Designing a nanobody against a cupredoxin domain-containing protein

The target is a cupredoxin domain-containing protein from Burkholderiales: MKSLQRRRFIQQGIACATGALFAAAGSTALAAESATYALTIHDDKFEPETLQVPAGKRVKIAITNARKSPSEFESAELSREKIVPAGLTLDLWIGPLKPGKYAFFDDFNPAVKGWIEVTAKGQ

The starting nanobody, numbered sequentially along its chain, is: QVKLQESGGGLVQPGGSLRLSCASSVPIFSKAPLGWYRQAPGKQRELVAGIYDGVVLIYADSVKGRFTISRDDAKNTVFLQMNSLTTEDTAVYYCNAVVDSDESNSLYWGQGTQVTVSS

Co-folded model of the target and the binder:
Amino acid sequence: MKSLQRRRFIQQGIACATGALFAAAGSTALAAESATYALTIHDDKFEPETLQVPAGKRVKIAITNARKSPSEFESAELSREKIVPAGLTLDLWIGPLKPGKYAFFDDFNPAVKGWIEVTAKGQ
Amino acid sequence: QVKLQESGGGLVQPGGSLRLSCASSVPIFSKAPLGWYRQAPGKQRELVAGIYDGVVLIYADSVKGRFTISRDDAKNTVFLQMNSLTTEDTAVYYCNAVVDSDESNSLYWGQGTQVTVSS
Repeated sequence: MKSLQRRRFIQQGIACATGALFAAAGSTALAAESATYALTIHDDKFEPETLQVPAGKRVKIAITNARKSPSEFESAELSREKIVPAGLTLDLWIGPLKPGKYAFFDDFNPAVKGWIEVTAKGQ
Repeated sequence: QVKLQESGGGLVQPGGSLRLSCASSVPIFSKAPLGWYRQAPGKQRELVAGIYDGVVLIYADSVKGRFTISRDDAKNTVFLQMNSLTTEDTAVYYCNAVVDSDESNSLYWGQGTQVTVSS
């Protein structure tokens, strides 16, 4: 009897880890990373353009502005409006949220848009 | 209402120095992100120097080693010491402050002060 099991590699976006930068900061990076998601504002995009977060809990987004000018995370759907000075990282709390896709944009550069994709945990 | 007012601009020769001041109408400088930005003709307003959380200093690469941001909390004033000036430093210089709230924040600009570096 042959037992057929299909295993697929689970693809995880682990890439919020410029951990070397936070490794210099030490233990605060570890505590923040347990509940923190990274978002970067560029001249032409948010990175990532779609940020994956879990439903049903508060999450912290560390927003870094890599631009030389002020920029903003603005979302009517999330009721958030956070200006991020050039070169600064600011923390933003969102949720708890139901599953769905929530738009945001940079009001200093409105063609630059992104999404928070909220999914039930485990899928 | 937060009001920011820059002063100390003017005409200076290349290699010279200027000290810019930015006074605040309220004591907002202890933790607020503070910055000096500049806008040359036809260009966007860009960061020159910032002081975050009262202690973290950020400088544009073009001014590192020449410019120093500092503050005097008793006077509600932030400063920009500019040394070894070049014609590339000619711009209107603006200070700003970002005042935080739980879910949003507000950005305040001064009116600007002209710096002209000319031989």

All structures and effects on binding here are computed predictions, not measurements.

The first step makes the replacements Glu103Ile and Asn105Trp in the binder's CDR3 loop. Both old residues form backbone hydrogen bonds with target Glu81; Glu103 also makes a salt bridge to target Arg80, and Asn105 rests against target Lys82 and Ile83. What does the pair do to the strength of the complex?

Result: It greatly weakens the predicted complex and is dropped. No reliable binding arrangement emerges. Tryptophan may be too bulky beside the target's strand, though losing the salt bridge could also matter.

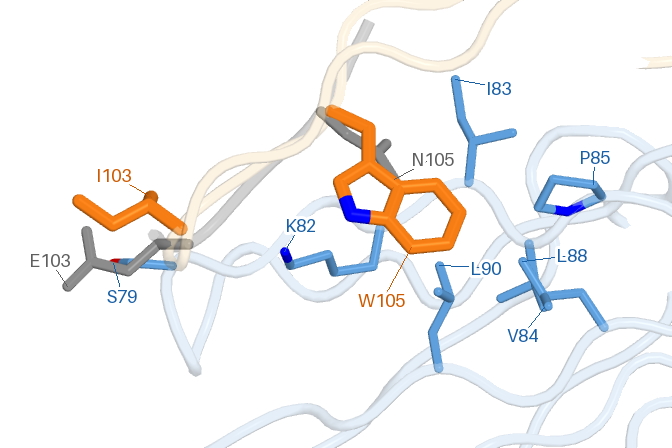
Asn105Trp and Glu103Ile near target Lys82 and Ile83, with old side chains gray, new ones orange and target residues blue. Here and below, any dashes link polar atoms that lie close in one sampled model; the text follows the consensus of the predictions, so the two can differ.

Binder Pro33, in CDR1, leans on target Leu88, while binder Glu103 and Asn105 follow the target strand from Arg80 to Ile83. Does combining Pro33Tyr, Glu103Tyr and Asn105Thr reduce binding?

Result: Yes, predicted binding falls sharply, and the starting design stays. The variant cannot be placed with confidence, and no single replacement can be blamed.

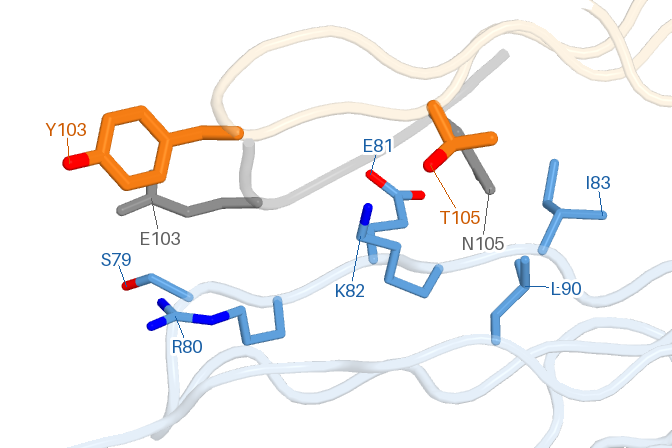
Asn105Thr and Glu103Tyr beside target residues Ser79 through Ile83.

Binder Ile58, in CDR2, grazes target Gly87, and binder Ser104 sits against target Glu81. If the best design so far acquires Ile58His and Ser104Arg, which way does binding move?

Result: Most likely far downward, so neither is kept. Arginine near a glutamate sounds attractive, but there is no dependable structure to show such a pairing or explain the loss.

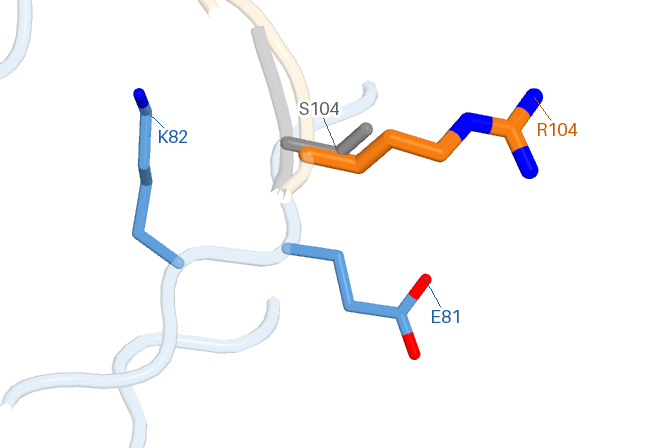
Ser104Arg with target Glu81 and Lys82.

Binder Leu107, in CDR3, lies against the nonpolar side chains of target Pro70 and Ile83. What is the impact of Leu107Ile on binding strength?

Result: Predicted strength decreases, and leucine stays. The binder's placement becomes uncertain. Isoleucine has the same size as leucine but branches closer to the backbone, so shape or loop conformation is a plausible cause.

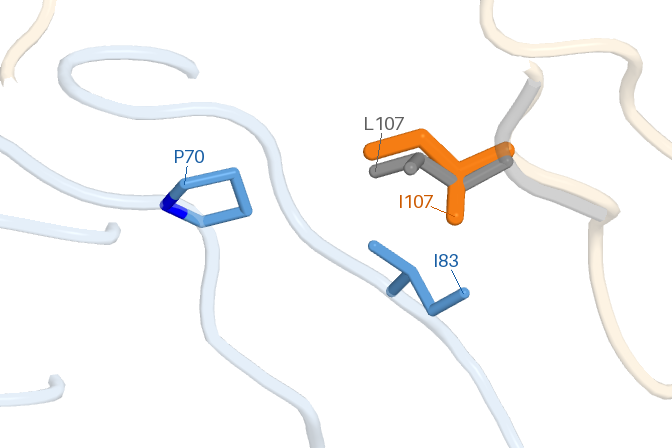
Leu107Ile with target Pro70 and Ile83.

Binder Ser101 hydrogen-bonds through its backbone to target Lys82. True or false: would Ser101Asn favor binding relative to the best design so far?

Result: False; it is predicted to disfavor binding and is discarded. No convincing complex is found. Asparagine retains the backbone atoms, but may bend the loop so that they point elsewhere.

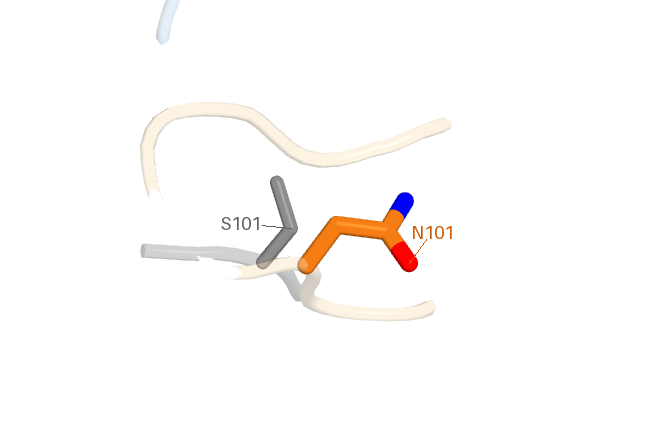
Ser101Asn in the binder, with no target residue close enough to draw.

Binder Ile58 and Asn96 just brush target Gly87 and Pro70, respectively, while binder Asn105 hydrogen-bonds to the backbone of target Glu81 and Ile83. Is a variant with Ile58Lys, Asn96Asp and Asn105Ser an improvement?

Result: Yes, a predicted improvement, and all three carry forward. Lys58 settles against target Gly87, while Asp96 remains peripheral. Ser105 fits along target Glu81 to Ile83, keeping the hydrogen bond to Ile83, although binder Arg45 and Ser101 lose theirs to the target. Serine's small size or lysine's reach may help, but the step does not separate them.

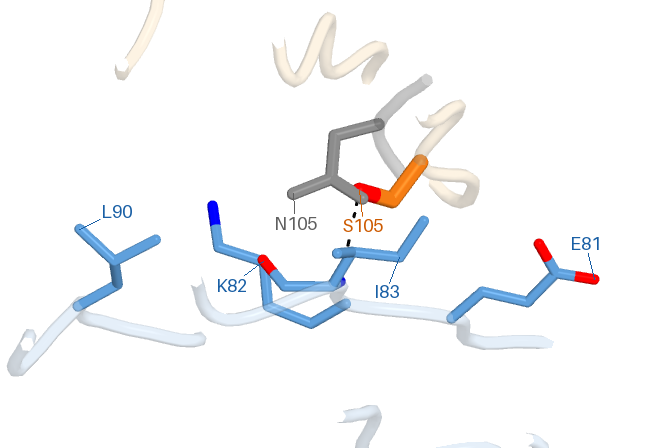
Asn105Ser with target Glu81, Lys82, Ile83 and Leu90.

In this new design, binder Tyr52 touches target Leu90, and binder Leu107 touches target Pro70 and Phe108. What do Tyr52Gln and Leu107Glu do to the strength of the complex?

Result: Nothing notable in the prediction, so neither is adopted. The binder shifts: Gln52 scarcely reaches target Leu90, Glu107 lies on target Pro70 and Ile83, and binder Leu47 gains contact with target Gly87 and Leu88. Gains may offset losses, with glutamate's carbon stem partly standing in for leucine.

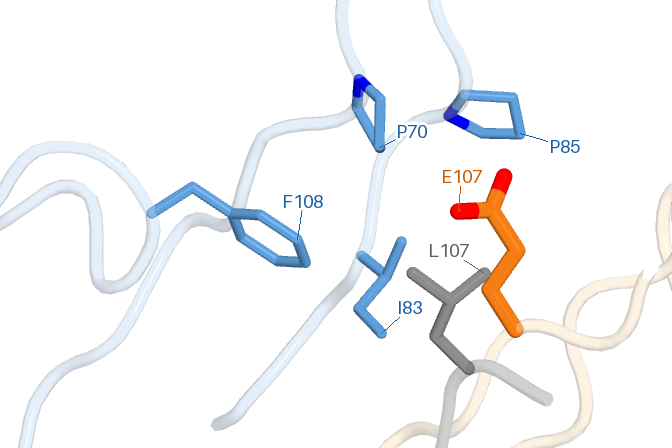
Leu107Glu among target Pro70, Ile83, Pro85 and Phe108.

Binder Ser104 and Ser106 make only glancing contact with target Glu81 and Ile83, respectively. Does pairing Ser104Ile with Ser106Arg reduce binding?

Result: No, predicted binding holds, and without a gain the serines remain. The larger residues still only skim the target, which probably explains the indifference.

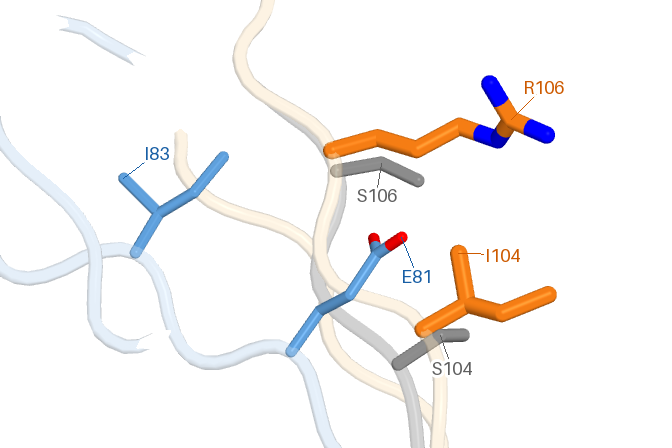
Ser106Arg and Ser104Ile with target Glu81 and Ile83.

Binder Lys58 meets target Gly87, binder Glu103 pairs backbones with target Glu81, and binder Leu107 rests on target Pro70 and Phe108. With Lys58Gly, Glu103Gln and Leu107Tyr, which way would binding move?

Result: Steeply downward, by prediction, and the set is dropped. No trustworthy placement is obtained. Removing the lysine side chain or crowding position 107 with a ring could each contribute.

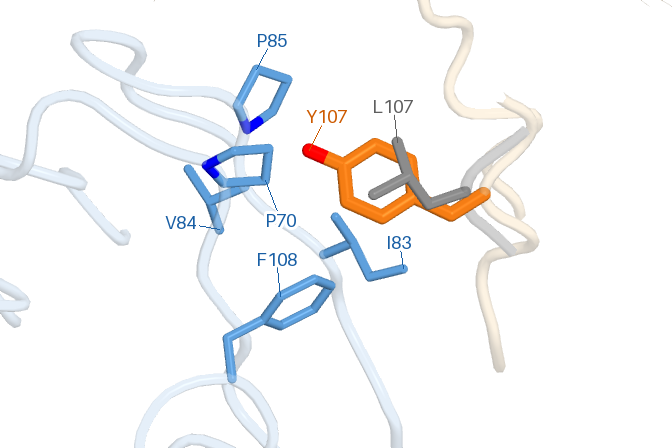
Leu107Tyr with target Pro70, Ile83, Pro85 and Phe108.

Binder Ser105 runs along target Glu81 to Ile83, near where binder Leu107 meets target Pro70 and Phe108. What is the impact of Ser105Asn together with Leu107Ile?

Result: Computed binding strength decreases greatly, and both are rejected. The complex is poorly defined. Isoleucine was already unfavorable alone, and restoring asparagine may add to the cost.

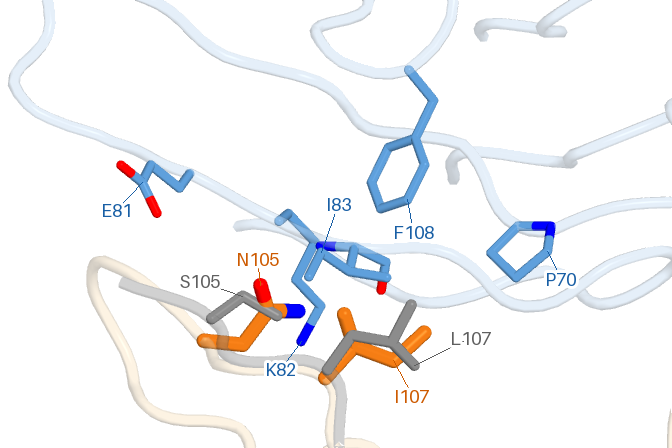
Ser105Asn and Leu107Ile with target Pro70, Glu81, Ile83 and Phe108.

Binder Pro33 now touches target Pro85, while binder Glu103 holds target Glu81 by a backbone hydrogen bond, without its original salt bridge. True or false: would Pro33Trp with Glu103Phe favor binding?

Result: True; the predicted gain is large, and both join the best design so far. The binder repositions, with Trp33 covering target Pro85 and Leu88 and Phe103 lying against target Arg80 and Trp93. Binder Lys58 adds a hydrogen bond to the backbone of target Gly87.

The rings plausibly bury nonpolar surface at two separate patches, and arginine can interact well with an aromatic face. The credit is shared. Tyrosines at both positions fared badly earlier, alongside Asn105Thr, so aromatic character alone is no guarantee.

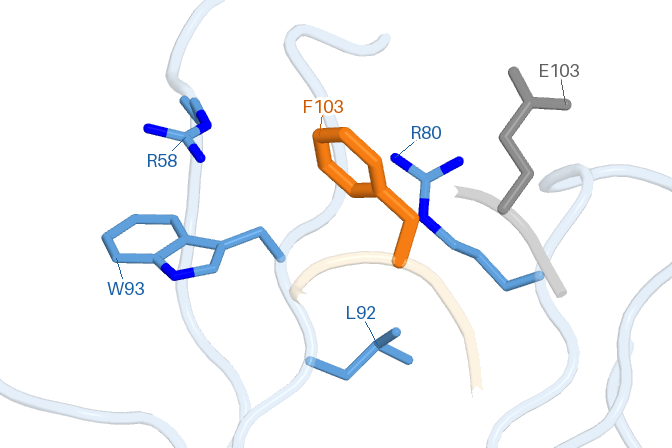
Glu103Phe with target Arg58, Arg80, Leu92 and Trp93.

Binder Ser30 has no consistent target contact, binder Val98 sits on target Pro85, and binder Asp102 now lies against target Trp93, their backbones hydrogen-bonded. Is a variant with Ser30Trp, Val98Gly and Asp102Thr an improvement?

Result: No, it is a large predicted setback and is left behind. Its binding arrangement is unresolved. Glycine may remove a nonpolar contact and loosen CDR3, while threonine may disturb the backbone pairing.

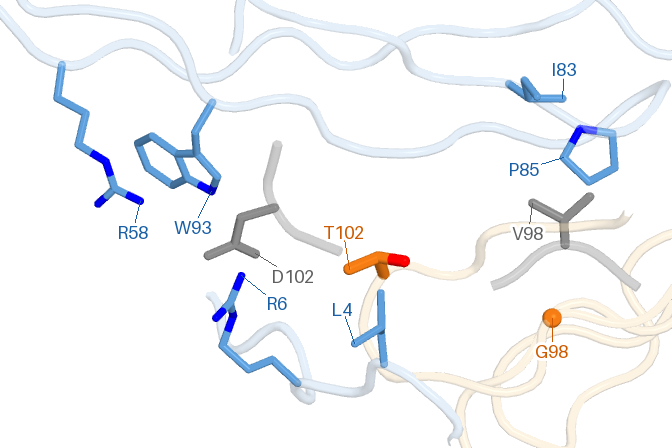
Asp102Thr and Val98Gly with target Ile83, Pro85 and Trp93.

Binder Ser101, Asp102 and Ser105 hydrogen-bond through their backbones to target Lys82, Trp93 and Glu81, respectively. What do Ser101Ala, Asp102Tyr and Ser105Asp do to the strength of the complex?

Result: They weaken the modelled complex severely, and none is kept. The new contacts are too uncertain to read. Aspartate at 105 might be repelled by target Glu81, or the loop might lose the shape that aligns these bonds.

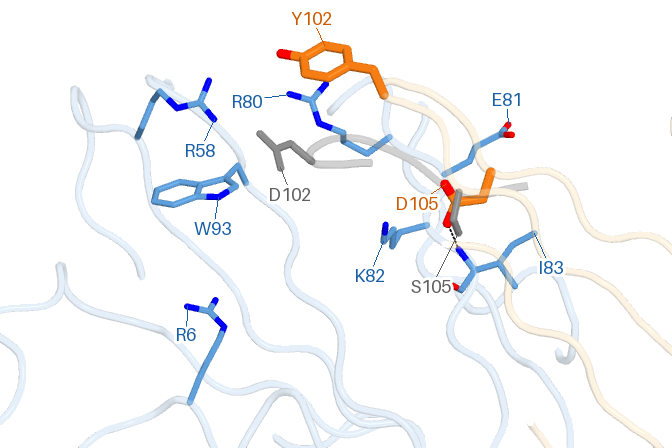
Ser105Asp and Asp102Tyr with target Arg80 through Ile83 and Trp93.

Binder Trp33 spans target Pro85 and Leu88. Does Trp33Phe reduce binding?

Result: Yes, predicted binding drops a long way, so tryptophan stays. Phe33 touches both residues and also target Leu90, but the binder shifts. Its Tyr52 leaves target Leu88 and Leu90, and its Lys58 loses the hydrogen bond to target Gly87. Tryptophan's larger ring system seems to support an orientation that lets CDR2 engage.

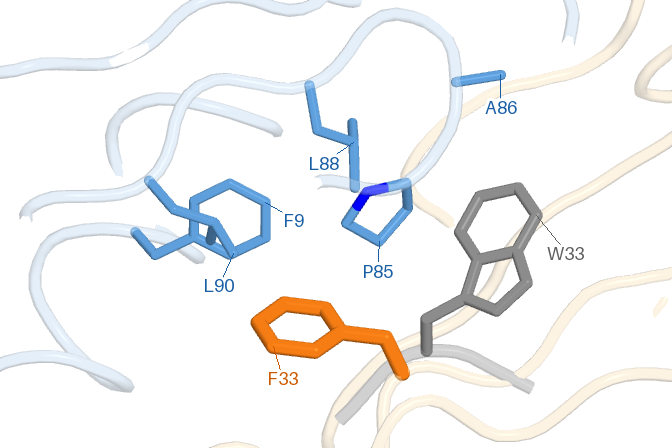
Trp33Phe with target Pro85, Ala86, Leu88 and Leu90.

Binder Ser30 lacks a stable partner on the target, whereas binder Val98 contacts target Pro85. If the design acquires Ser30Asn and Val98Pro, where does binding go?

Result: Far downward, most likely, and the pair is discarded. No credible placement results. Proline may distort the base of CDR3, but both steps that replace Val98 also replace Ser30, so the cause remains open.

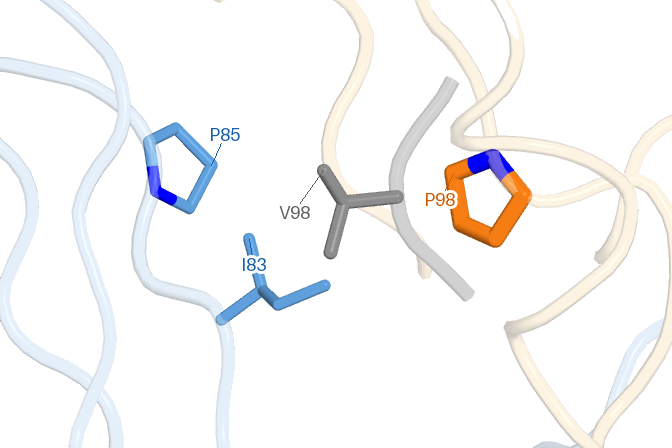
Val98Pro with target Ile83 and Pro85.

Binder Val99, in CDR3, makes no lasting contact with the target. What is the impact of Val99Leu on binding strength?

Result: Predicted strength increases, and leucine carries forward. The binder shifts, yet Leu99 has no persistent target contact either, so direct contacts do not explain the gain. An effect on the loop's own shape is one possibility.

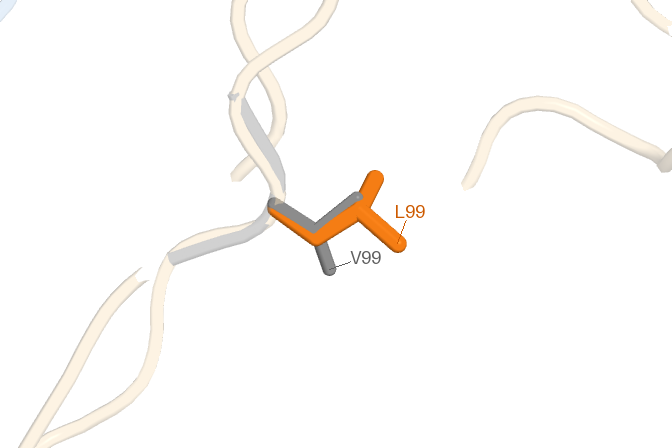
Val99Leu in the binder, with no target residue near enough to show.

Binder Val56, in CDR2, lightly brushes target Leu88. True or false: would Val56Glu favor binding relative to the best design so far?

Result: False; binding is expected to be essentially unaffected, and valine stays. Glu56 makes fuller contact with target Leu88, but the cost of placing a charge near nonpolar surface may cancel the benefit.

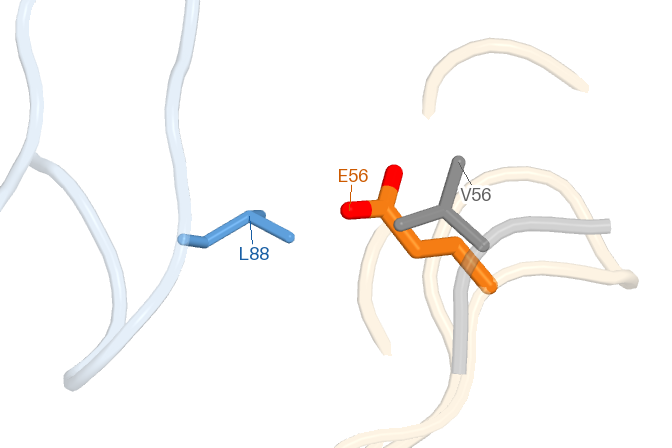
Val56Glu with target Leu88.

The best design overall carries Pro33Trp, Ile58Lys, Asn96Asp, Val99Leu, Glu103Phe and Asn105Ser. Its interface is modelled with confidence, and it is predicted to bind far better than the starting design.

Its sequence is: QVKLQESGGGLVQPGGSLRLSCASSVPIFSKAWLGWYRQAPGKQRELVAGIYDGVVLKYADSVKGRFTISRDDAKNTVFLQMNSLTTEDTAVYYCDAVLDSDFSSSLYWGQGTQVTVSS

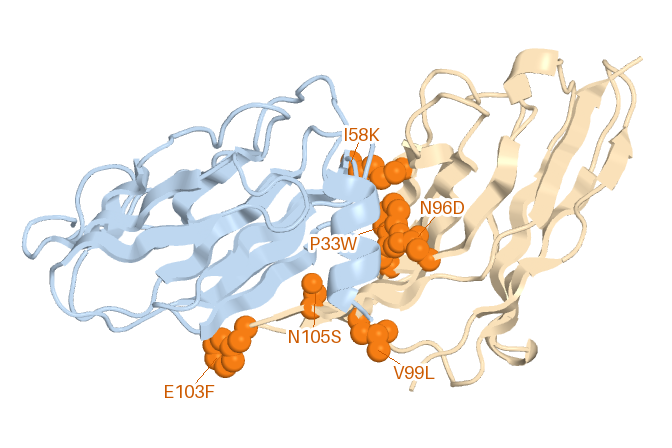
The whole final complex, with the target pale blue, the binder pale orange and side chains that differ from the start as orange spheres.

The predictions favor a binder that covers the target's nonpolar Pro85, Leu88 and Leu90. The clearest preference is for tryptophan over phenylalanine at binder position 33, accompanied by Tyr52, Val98 and a Lys58 that reaches the backbone of target Gly87. The binder's framework residues Tyr37, Glu46, Leu47 and Trp109 hold the target loop from Lys68 to Pro70.

They also favor a CDR3 that hydrogen-bonds along the target's strands. In the best design, small serines at 101 and 105 bond to target Glu81 through Ile83, acidic Asp100 pairs with target Lys82, Asp102 pairs backbones with target Trp93, and aromatic Phe103 covers target Arg80 and Trp93. Much of this rests on contacts or combined replacements, but single steps favor serine over asparagine at binder position 101, leucine over valine at 99, and leucine over isoleucine at 107.

The predictions also caution against glycine or proline at binder position 98, replacing Asp102, and enlarging Ser105, though these appear only in combinations. The tolerated replacements at binder positions 52, 56, 104 and 106, like glutamate at 107, bring no predicted gain.